Designing a nanobody against an Hpt domain

A protein surface rich in carboxylates poses a chemical problem: its charges are comfortable in water, and a binder that covers them must compensate for the water it displaces. The helical site on this Hpt domain protein from Rhodobacterales mixed acidic side chains with other polar groups and several hydrophobic ones. All structures and outcomes here came from computation, and none was confirmed by experiment.

Target sequence: MIDWQQVTTLRDDVGPEDFDEIVARFLQEANETTRKLAAACDPHRLEEDLHSLKGNALNLGFSALSDLCQRGEISAAGGTLDPDDLGQILSCYDASRQSFLDWYGASGAAQTEF

Starting nanobody: QVQLVESGGGLVQAGGSLRLSCAASGRTSDIYIVGWFRQAPGKEREFVAAIDFPLEKTYYADSVKGRFTISRDNAKNTVYLQMNSLKPEDTAVYYCAASTRYTRRVRPPEEYNYWGQGTQVTVSS

A model of the two together, with the target as the first chain:
Amino acid sequence: MIDWQQVTTLRDDVGPEDFDEIVARFLQEANETTRKLAAACDPHRLEEDLHSLKGNALNLGFSALSDLCQRGEISAAGGTLDPDDLGQILSCYDASRQSFLDWYGASGAAQTEF
Amino acid sequence: QVQLVESGGGLVQAGGSLRLSCAASGRTSDIYIVGWFRQAPGKEREFVAAIDFPLEKTYYADSVKGRFTISRDNAKNTVYLQMNSLKPEDTAVYYCAASTRYTRRVRPPEEYNYWGQGTQVTVSS
């Protein structure tokens, strides 16, 4: 679900203060994108929104989510993404986010509101 | 995909100023880092400056610190390199580059996956 080696590599690369800021930024963007996807207000933006979520997933090490977003992006480009596939993507984000935040709080990282 | 187009190069006398622009198009929301690099004839491409979009941090090569300023347009599709107090050794082709993967390693050119065509800057003595 999460590539913990990538997550710890990012934390080590940027240092603790910058890691907290980057995590907050990427989760904030992912939360906004998933709200747009769940609202399903503009099917013409579906491919672009899935592409954006894939980018956030890759940066946060959400490997299961990034794989689903890539398949979903391809399906959306072909007009073949169904509601079950989208629901699976949104559920995967919620699970990945919770797993990440459980780790983030337990690791002694600085507490930030997400 | 992302496309980058540089502009603003030209001929200028030593001590003069130029402002380079890097206009991005395509999937510009994918861009996390924009860097400026330069290459003089017979030399390797060298890092000049970079801006980290999420942290809004700027980075400069020692040779340009205090003379060059990298900045980002509020529209988020254009990055600028203000070059002041230009020297003949600043003569080079200047390249804009973008990374669509987040990394703090902004100096290696290998970290950048999109590149512009380059713009010539010539500083005469």

Residues are numbered sequentially along each chain, without an antibody numbering scheme. Each candidate was made from, and compared with, the best design so far, called the parent.

At the start, the binder's CDR1 loop used R27 and D30 to meet target H51, and Y32 to reach target F26 and N59. In CDR2, P54 and L55 lay against target I22, while K57 paired with target D18. CDR3 set Y102 among target L10, I22 and F26, and R104 beside target D13, V14 and D18.

With T103→S/V106→P in CDR3, the predicted result was essentially no change in binding. Neither position held a steady target contact before or after, which probably explains the tolerance. The starting design remained the parent.

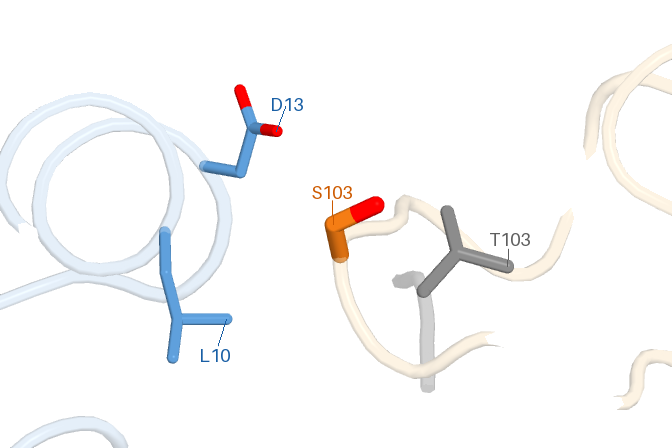
T103→S near target L10 and D13, with the old side chain gray, the new one orange and target residues blue. Only one of the repeated predictions is pictured each time, with dashes for its possible hydrogen bonds; some don't hold up in repeat predictions, and the text doesn't count them.

The D30→H/Y102→A candidate was expected to bind less tightly than the parent. It could not be placed reliably on the target. Binder D30 had hydrogen-bonded to target H51, and Y102 had covered a hydrophobic patch that alanine's methyl group could hardly fill. Either loss might have mattered.

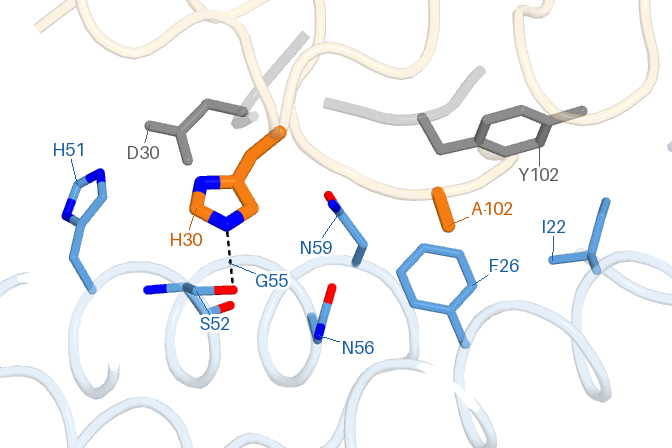
Y102→A and D30→H, with target I22, F26, H51 and N59.

Swapping in P54→G/R105→T gave a weaker predicted binder. Its position on the target was uncertain. Binder P54 had rested against target I22, with a backbone hydrogen bond to target R25, whereas R105 had only grazed target D13. Glycine removes both proline's nonpolar surface and its rigidity, a plausible but untested cause.

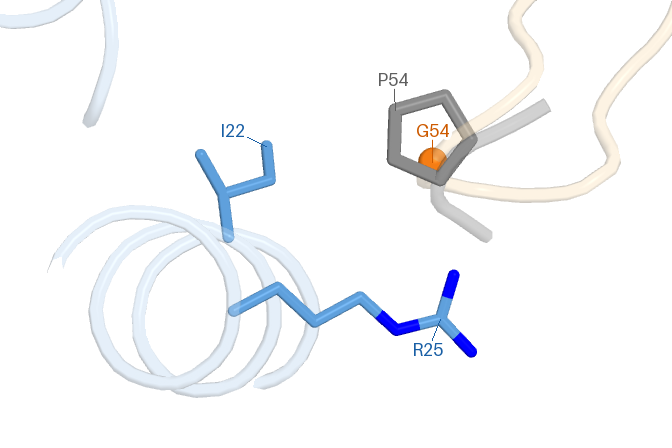
P54→G beside target I22 and R25.

When the binder took on R27→L, the result was a large improvement in predicted binding. The arginine had formed salt bridges with target E47 and E73 and a hydrogen bond to H51. Leucine instead lay against target E47, E48 and H51, bonding to the histidine through its backbone, while binder Y32 lost its hydrogen bond to target N59. Exposed salt bridges often yield little net energy, and a compact side chain covering the ring and the glutamates' carbon stems may have been worth more. This candidate became the parent.

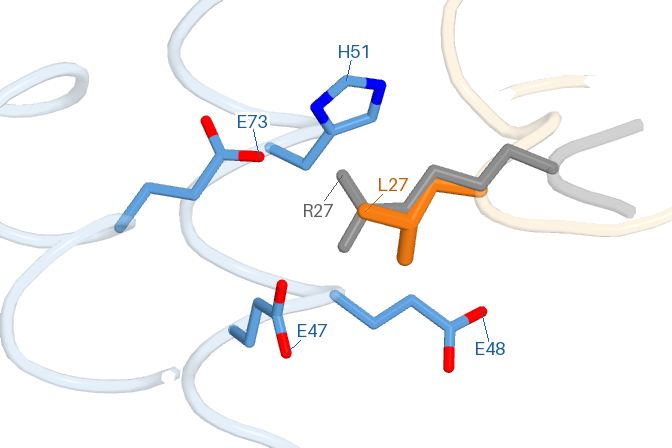
R27→L among target E47, E48, H51 and E73.

Taken together, R101→N/R104→E looked likely to weaken binding. Binder R104 had made a salt bridge to target D18 and hydrogen bonds with D13 and V14. The candidate docked differently, with E104 just brushing distant target Y104 and T112, and position 101 lost its faint contact with target N59. Repulsion between the new glutamate and the target's aspartates was a reasonable suspect.

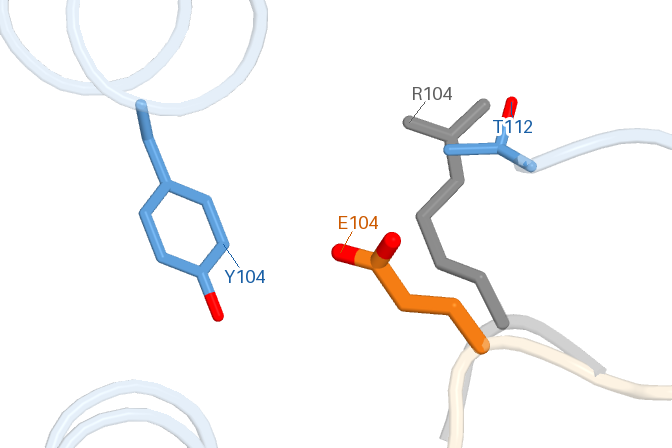
R104→E with target Y104 and T112, the old binder laid onto the new pose.

With L27→I/Y32→R swapped into CDR1, the binder ended up far weaker in the model. No dependable arrangement emerged. Binder Y32 had leaned on target F26 and hydrogen-bonded to the backbone of G55, a role that flexible, charged arginine might fill poorly. Isoleucine, branching closer to the backbone, could also have spoiled the fit at target H51.

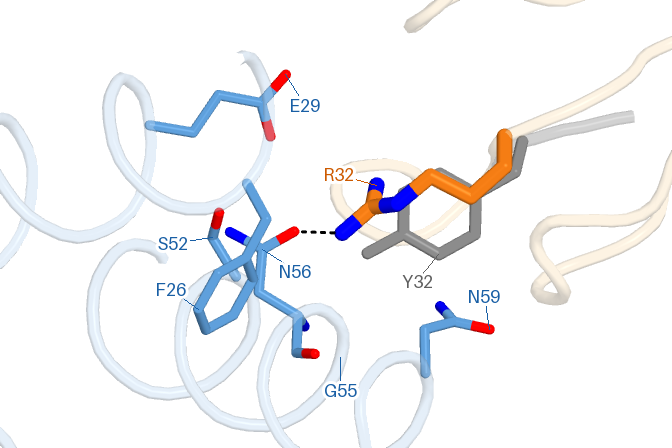
Y32→R near target F26, G55, N56 and N59.

Introducing P54→T/T100→D brought a large predicted loss of binding. The complex could not be modelled with confidence. Threonine put a hydroxyl where proline had met target I22, and aspartate added charge at a CDR3 position that skimmed target N59. Both could make burial more costly.

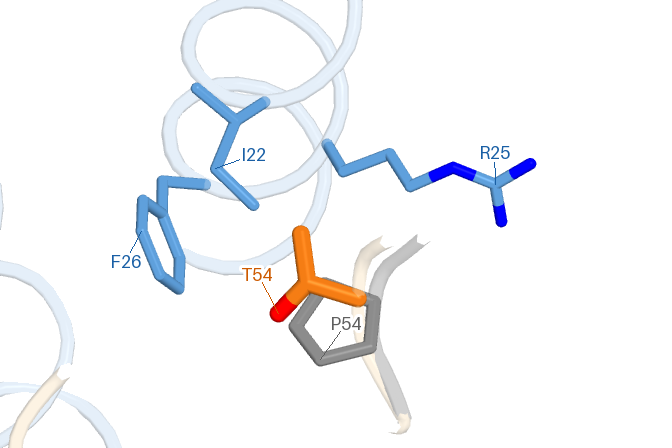
P54→T with target I22, R25 and F26, the variant laid onto the earlier design's pose.

The P54→L/R101→K candidate was predicted to bind more tightly than the parent. Leucine kept the I22 contact and backbone bond to R25, and added packing against target R25 and F26. K101, like the arginine, hardly met target N59. Binder Y32 and T100 gained hydrogen bonds to target N56 and N59 respectively, while Y102 left target L10. Broader nonpolar coverage was an attractive explanation, although neither replacement was tested alone. Both were carried forward.

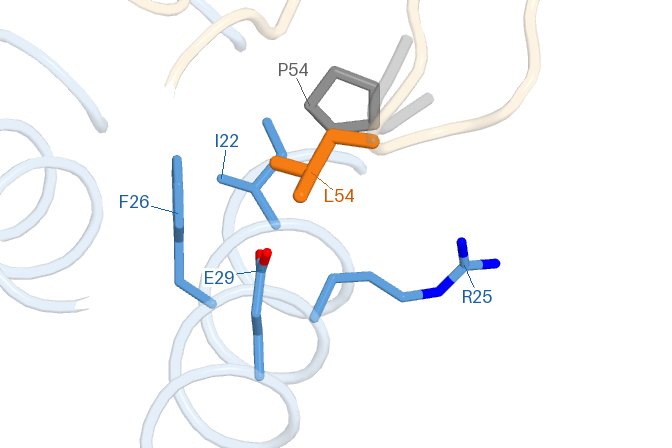
P54→L beside target I22, R25, F26 and E29.

Swapping R105→K/E110→D into CDR3 left predicted binding about level with the parent's. Both replacements conserved charge. Position 105 still only grazed target D13, and position 110 had no lasting target contact. The parent was kept.

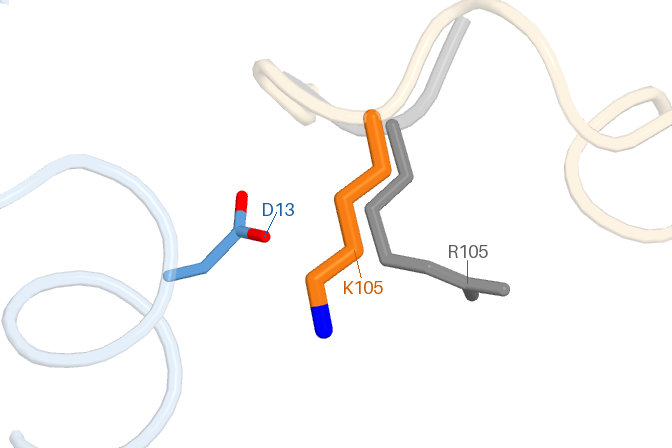
R105→K near target D13.

With V34→M/T103→S, the outcome was again no clear change in computed binding. Position 34 in CDR1 made no steady target contact. Binder T103 by now hydrogen-bonded to target D13, and serine, which also has a hydroxyl, kept that bond. Binder L54 lost its packing against target I22 and R25 at no evident cost. Neither replacement was retained.

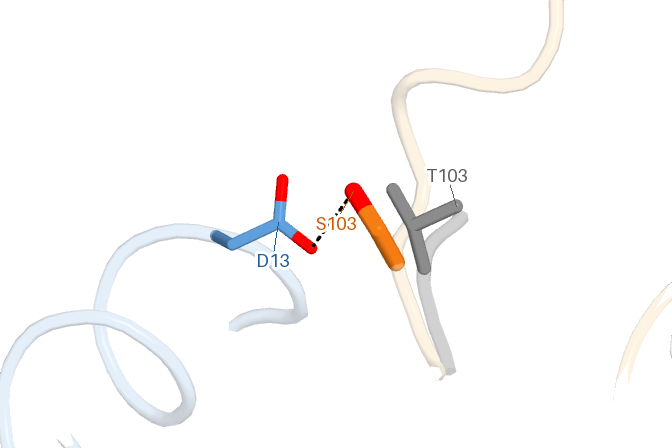
T103→S beside target D13.

The S29→A/Y102→L candidate was expected to bind far less tightly. It found no trustworthy placement. Binder S29 in CDR1 had hydrogen-bonded to the backbone of target E48 and S52, which alanine's side chain cannot do. Leucine also lacked the broad ring that Y102 had spread over target V14, I22 and F26. The two effects could not be separated.

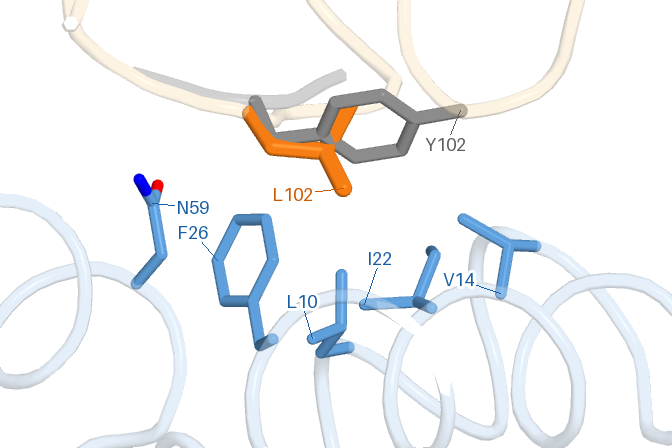
Y102→L with target L10, V14, I22, F26 and N59.

Swapping in L54→V/Y102→F produced a weaker predicted binder. Valine kept all of leucine's target partners. Phenylalanine retained target I22, F26 and the backbone bond to N59, trading V14 for L10, while binder T103 lost its bond to target D13. Such similar contacts did not readily explain the decline.

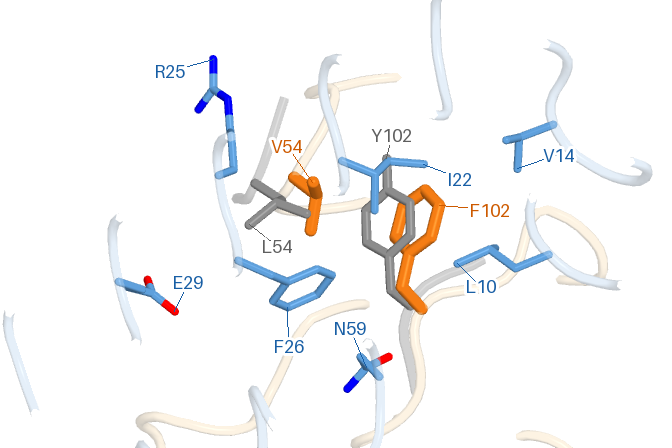
Y102→F and L54→V, with target L10, V14, I22, R25 and F26.

When the binder took on S29→Y/L55→N, predicted binding fell steeply. No convincing pose remained. Tyrosine may have been too bulky where serine had approached the target's backbone at E48 and S52. Asparagine, meanwhile, offered a polar amide where binder L55 had covered target D18, E21 and I22.

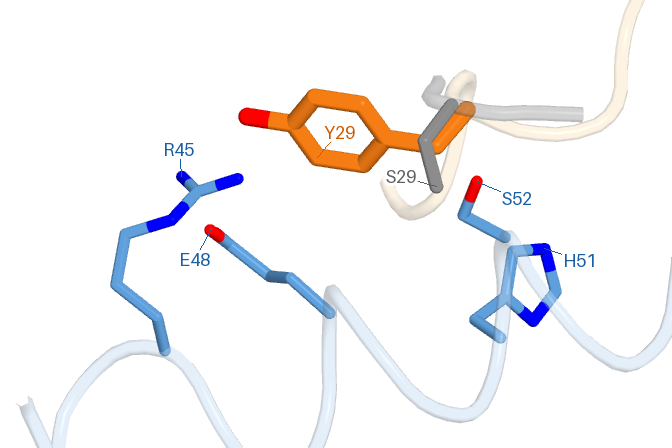
S29→Y near target E48, H51 and S52.

Taken alone, L54→W was expected to loosen binding. Tryptophan kept target I22 and the backbone bond to R25, and reached N59, but gave up packing against R25 and F26. Binder Y32 and Y102 also left target F26, gaining contacts elsewhere, and T103 lost its bond to target D13. The large indole apparently disrupted the cluster around F26.

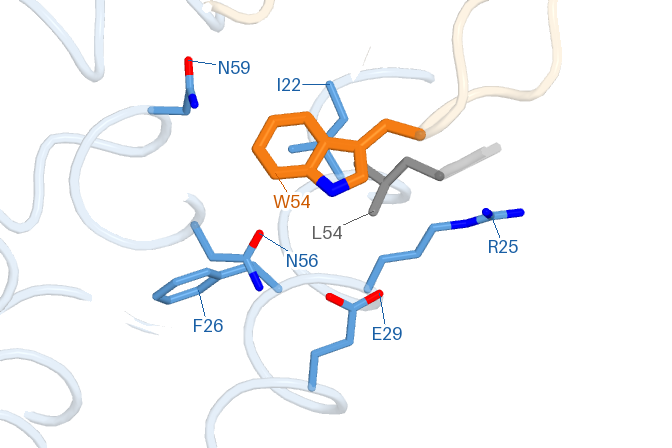
L54→W among target I22, R25, F26 and N59.

With R105→K/E111→K in CDR3, the binder ended up stronger in the prediction. K105 remained marginal to target D13, but K111 formed a salt bridge with it, where the glutamate had made no steady contact. Binder K57 lost its salt bridge to target D18, and R104 its bond to the backbone of target V14. Reversing a charge near an acidic patch plausibly helped, though E111→K was never isolated. This candidate became the parent.

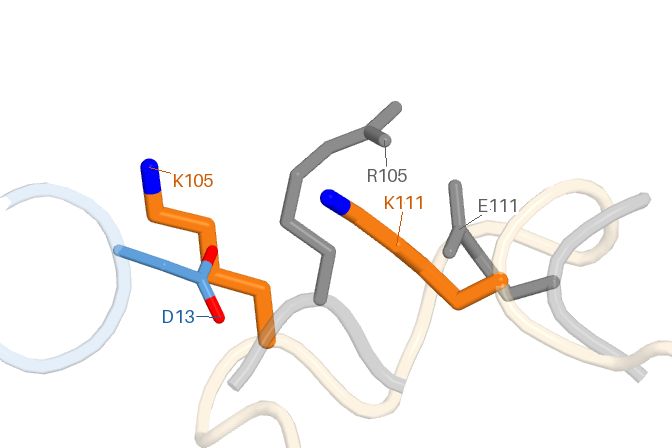
R105→K and E111→K near target D13.

Introducing S29→E/Y32→H led to a large loss of predicted binding. The new glutamate kept serine's hydrogen bonds but brought its negative charge close to target E48. Histidine kept target F26 and bonded to target E29, yet lost tyrosine's hydrogen bonds to G55 and N56. The salt bridge from binder K111 to target D13 also disappeared. Repulsion and shorter reach may both have contributed.

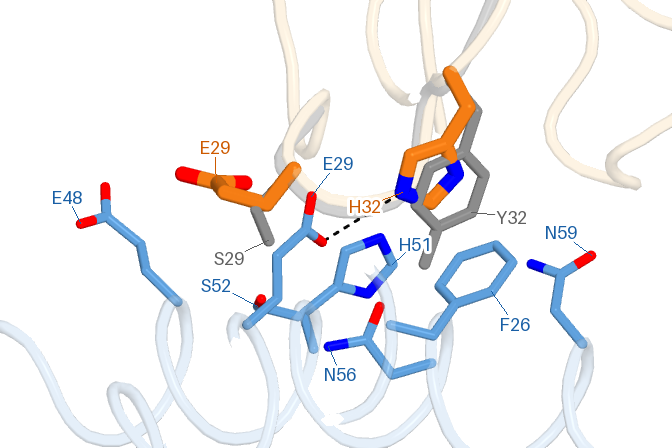
Y32→H and S29→E, with target F26, E29, E48, S52 and N56.

The L27→R/T103→S candidate was predicted to bind far less tightly than the parent. Arginine recovered its salt bridge to target E73 but gave up the packing against E47 and E48, and binder S29 lost its backbone partners at target E48 and S52. Gains at binder Y32, L55 and K57 did not compensate. S103 kept its bond to target D13, and the earlier single replacement at 27 pointed to arginine as the likely cause, perhaps by unseating CDR1.

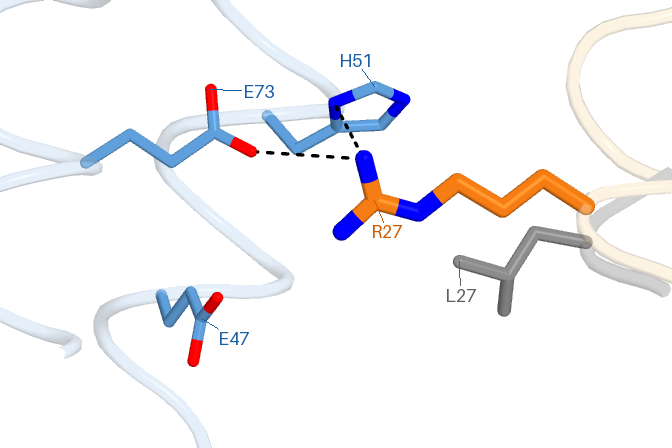
L27→R with target E47, H51 and E73, the old binder laid onto the new pose.

Swapping in Y32→E/R104→N yielded a far weaker predicted binder. Glutamate still touched target F26 but lost the bonds to G55 and N56. Asparagine lay against target D13 and V14 without arginine's salt bridge to D18. The pose shifted, restoring the bridge from binder K57 to target D18 but weakening the contacts of L27 and S29. Making the binder more negative probably suited this acidic site poorly.

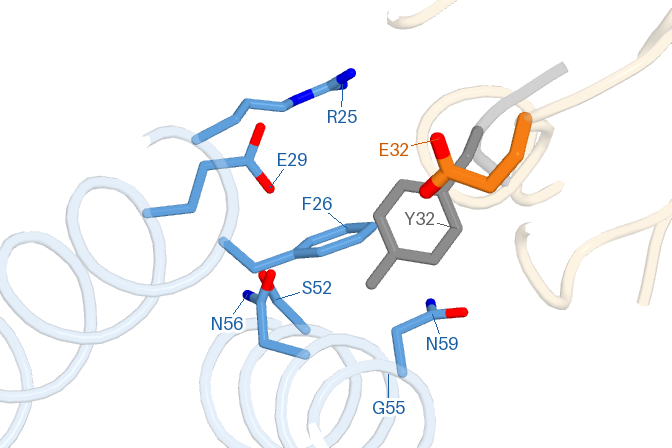
Y32→E near target F26, E29, G55 and N56.

With K101→L/R104→K, the modelled result was no appreciable change in binding. Position 101 stayed peripheral, brushing target Q6 and N59. Lysine at 104 preserved the V14 contact and the salt bridge to target D18, suggesting that positive charge mattered more than arginine's particular shape. The parent stood.

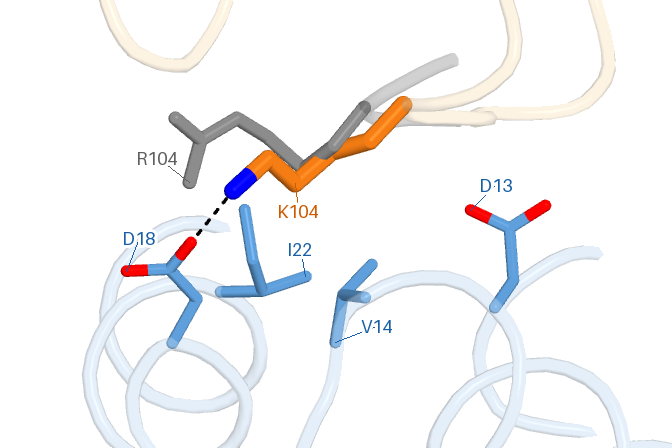
R104→K among target D13, V14, D18 and I22.

The best design overall therefore carried R27→L/P54→L/R101→K/R105→K/E111→K. It had a confidently modelled interface and was predicted to bind far better than the start.

Final nanobody: QVQLVESGGGLVQAGGSLRLSCAASGLTSDIYIVGWFRQAPGKEREFVAAIDFLLEKTYYADSVKGRFTISRDNAKNTVYLQMNSLKPEDTAVYYCAASTKYTRKVRPPEKYNYWGQGTQVTVSS

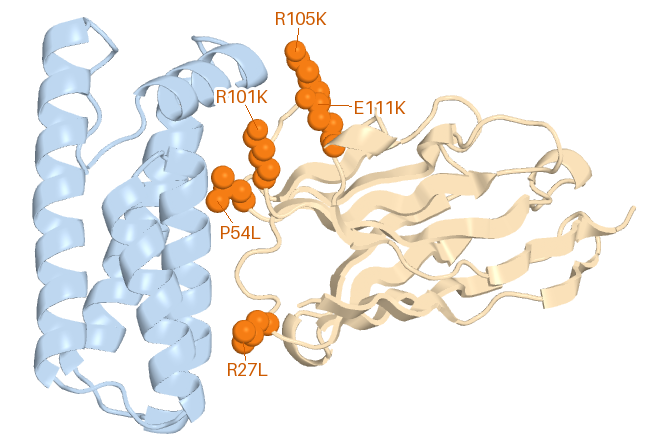
The final complex, with the target pale blue, the binder pale orange and side chains that differ from the start as orange spheres.

For this target, the predictions favored leucine at binder position 27, against target E47, E48 and H51, and leucine over tryptophan at 54, beside target R25 and F26. These preferences had the most direct support. Paired replacements further suggested keeping tyrosines at 32 and 102 around target F26, a small hydrogen-bonding serine at 29, D30 by target H51, and nonpolar L55 over target I22. Near target D13 and D18, the models favored positive charges at binder 104 and 111 and accepted either threonine or serine at 103. They argued against arginine at 27, excess bulk at 29 or 54, loss of the aromatic rings, and new negative charges facing the target's carboxylates.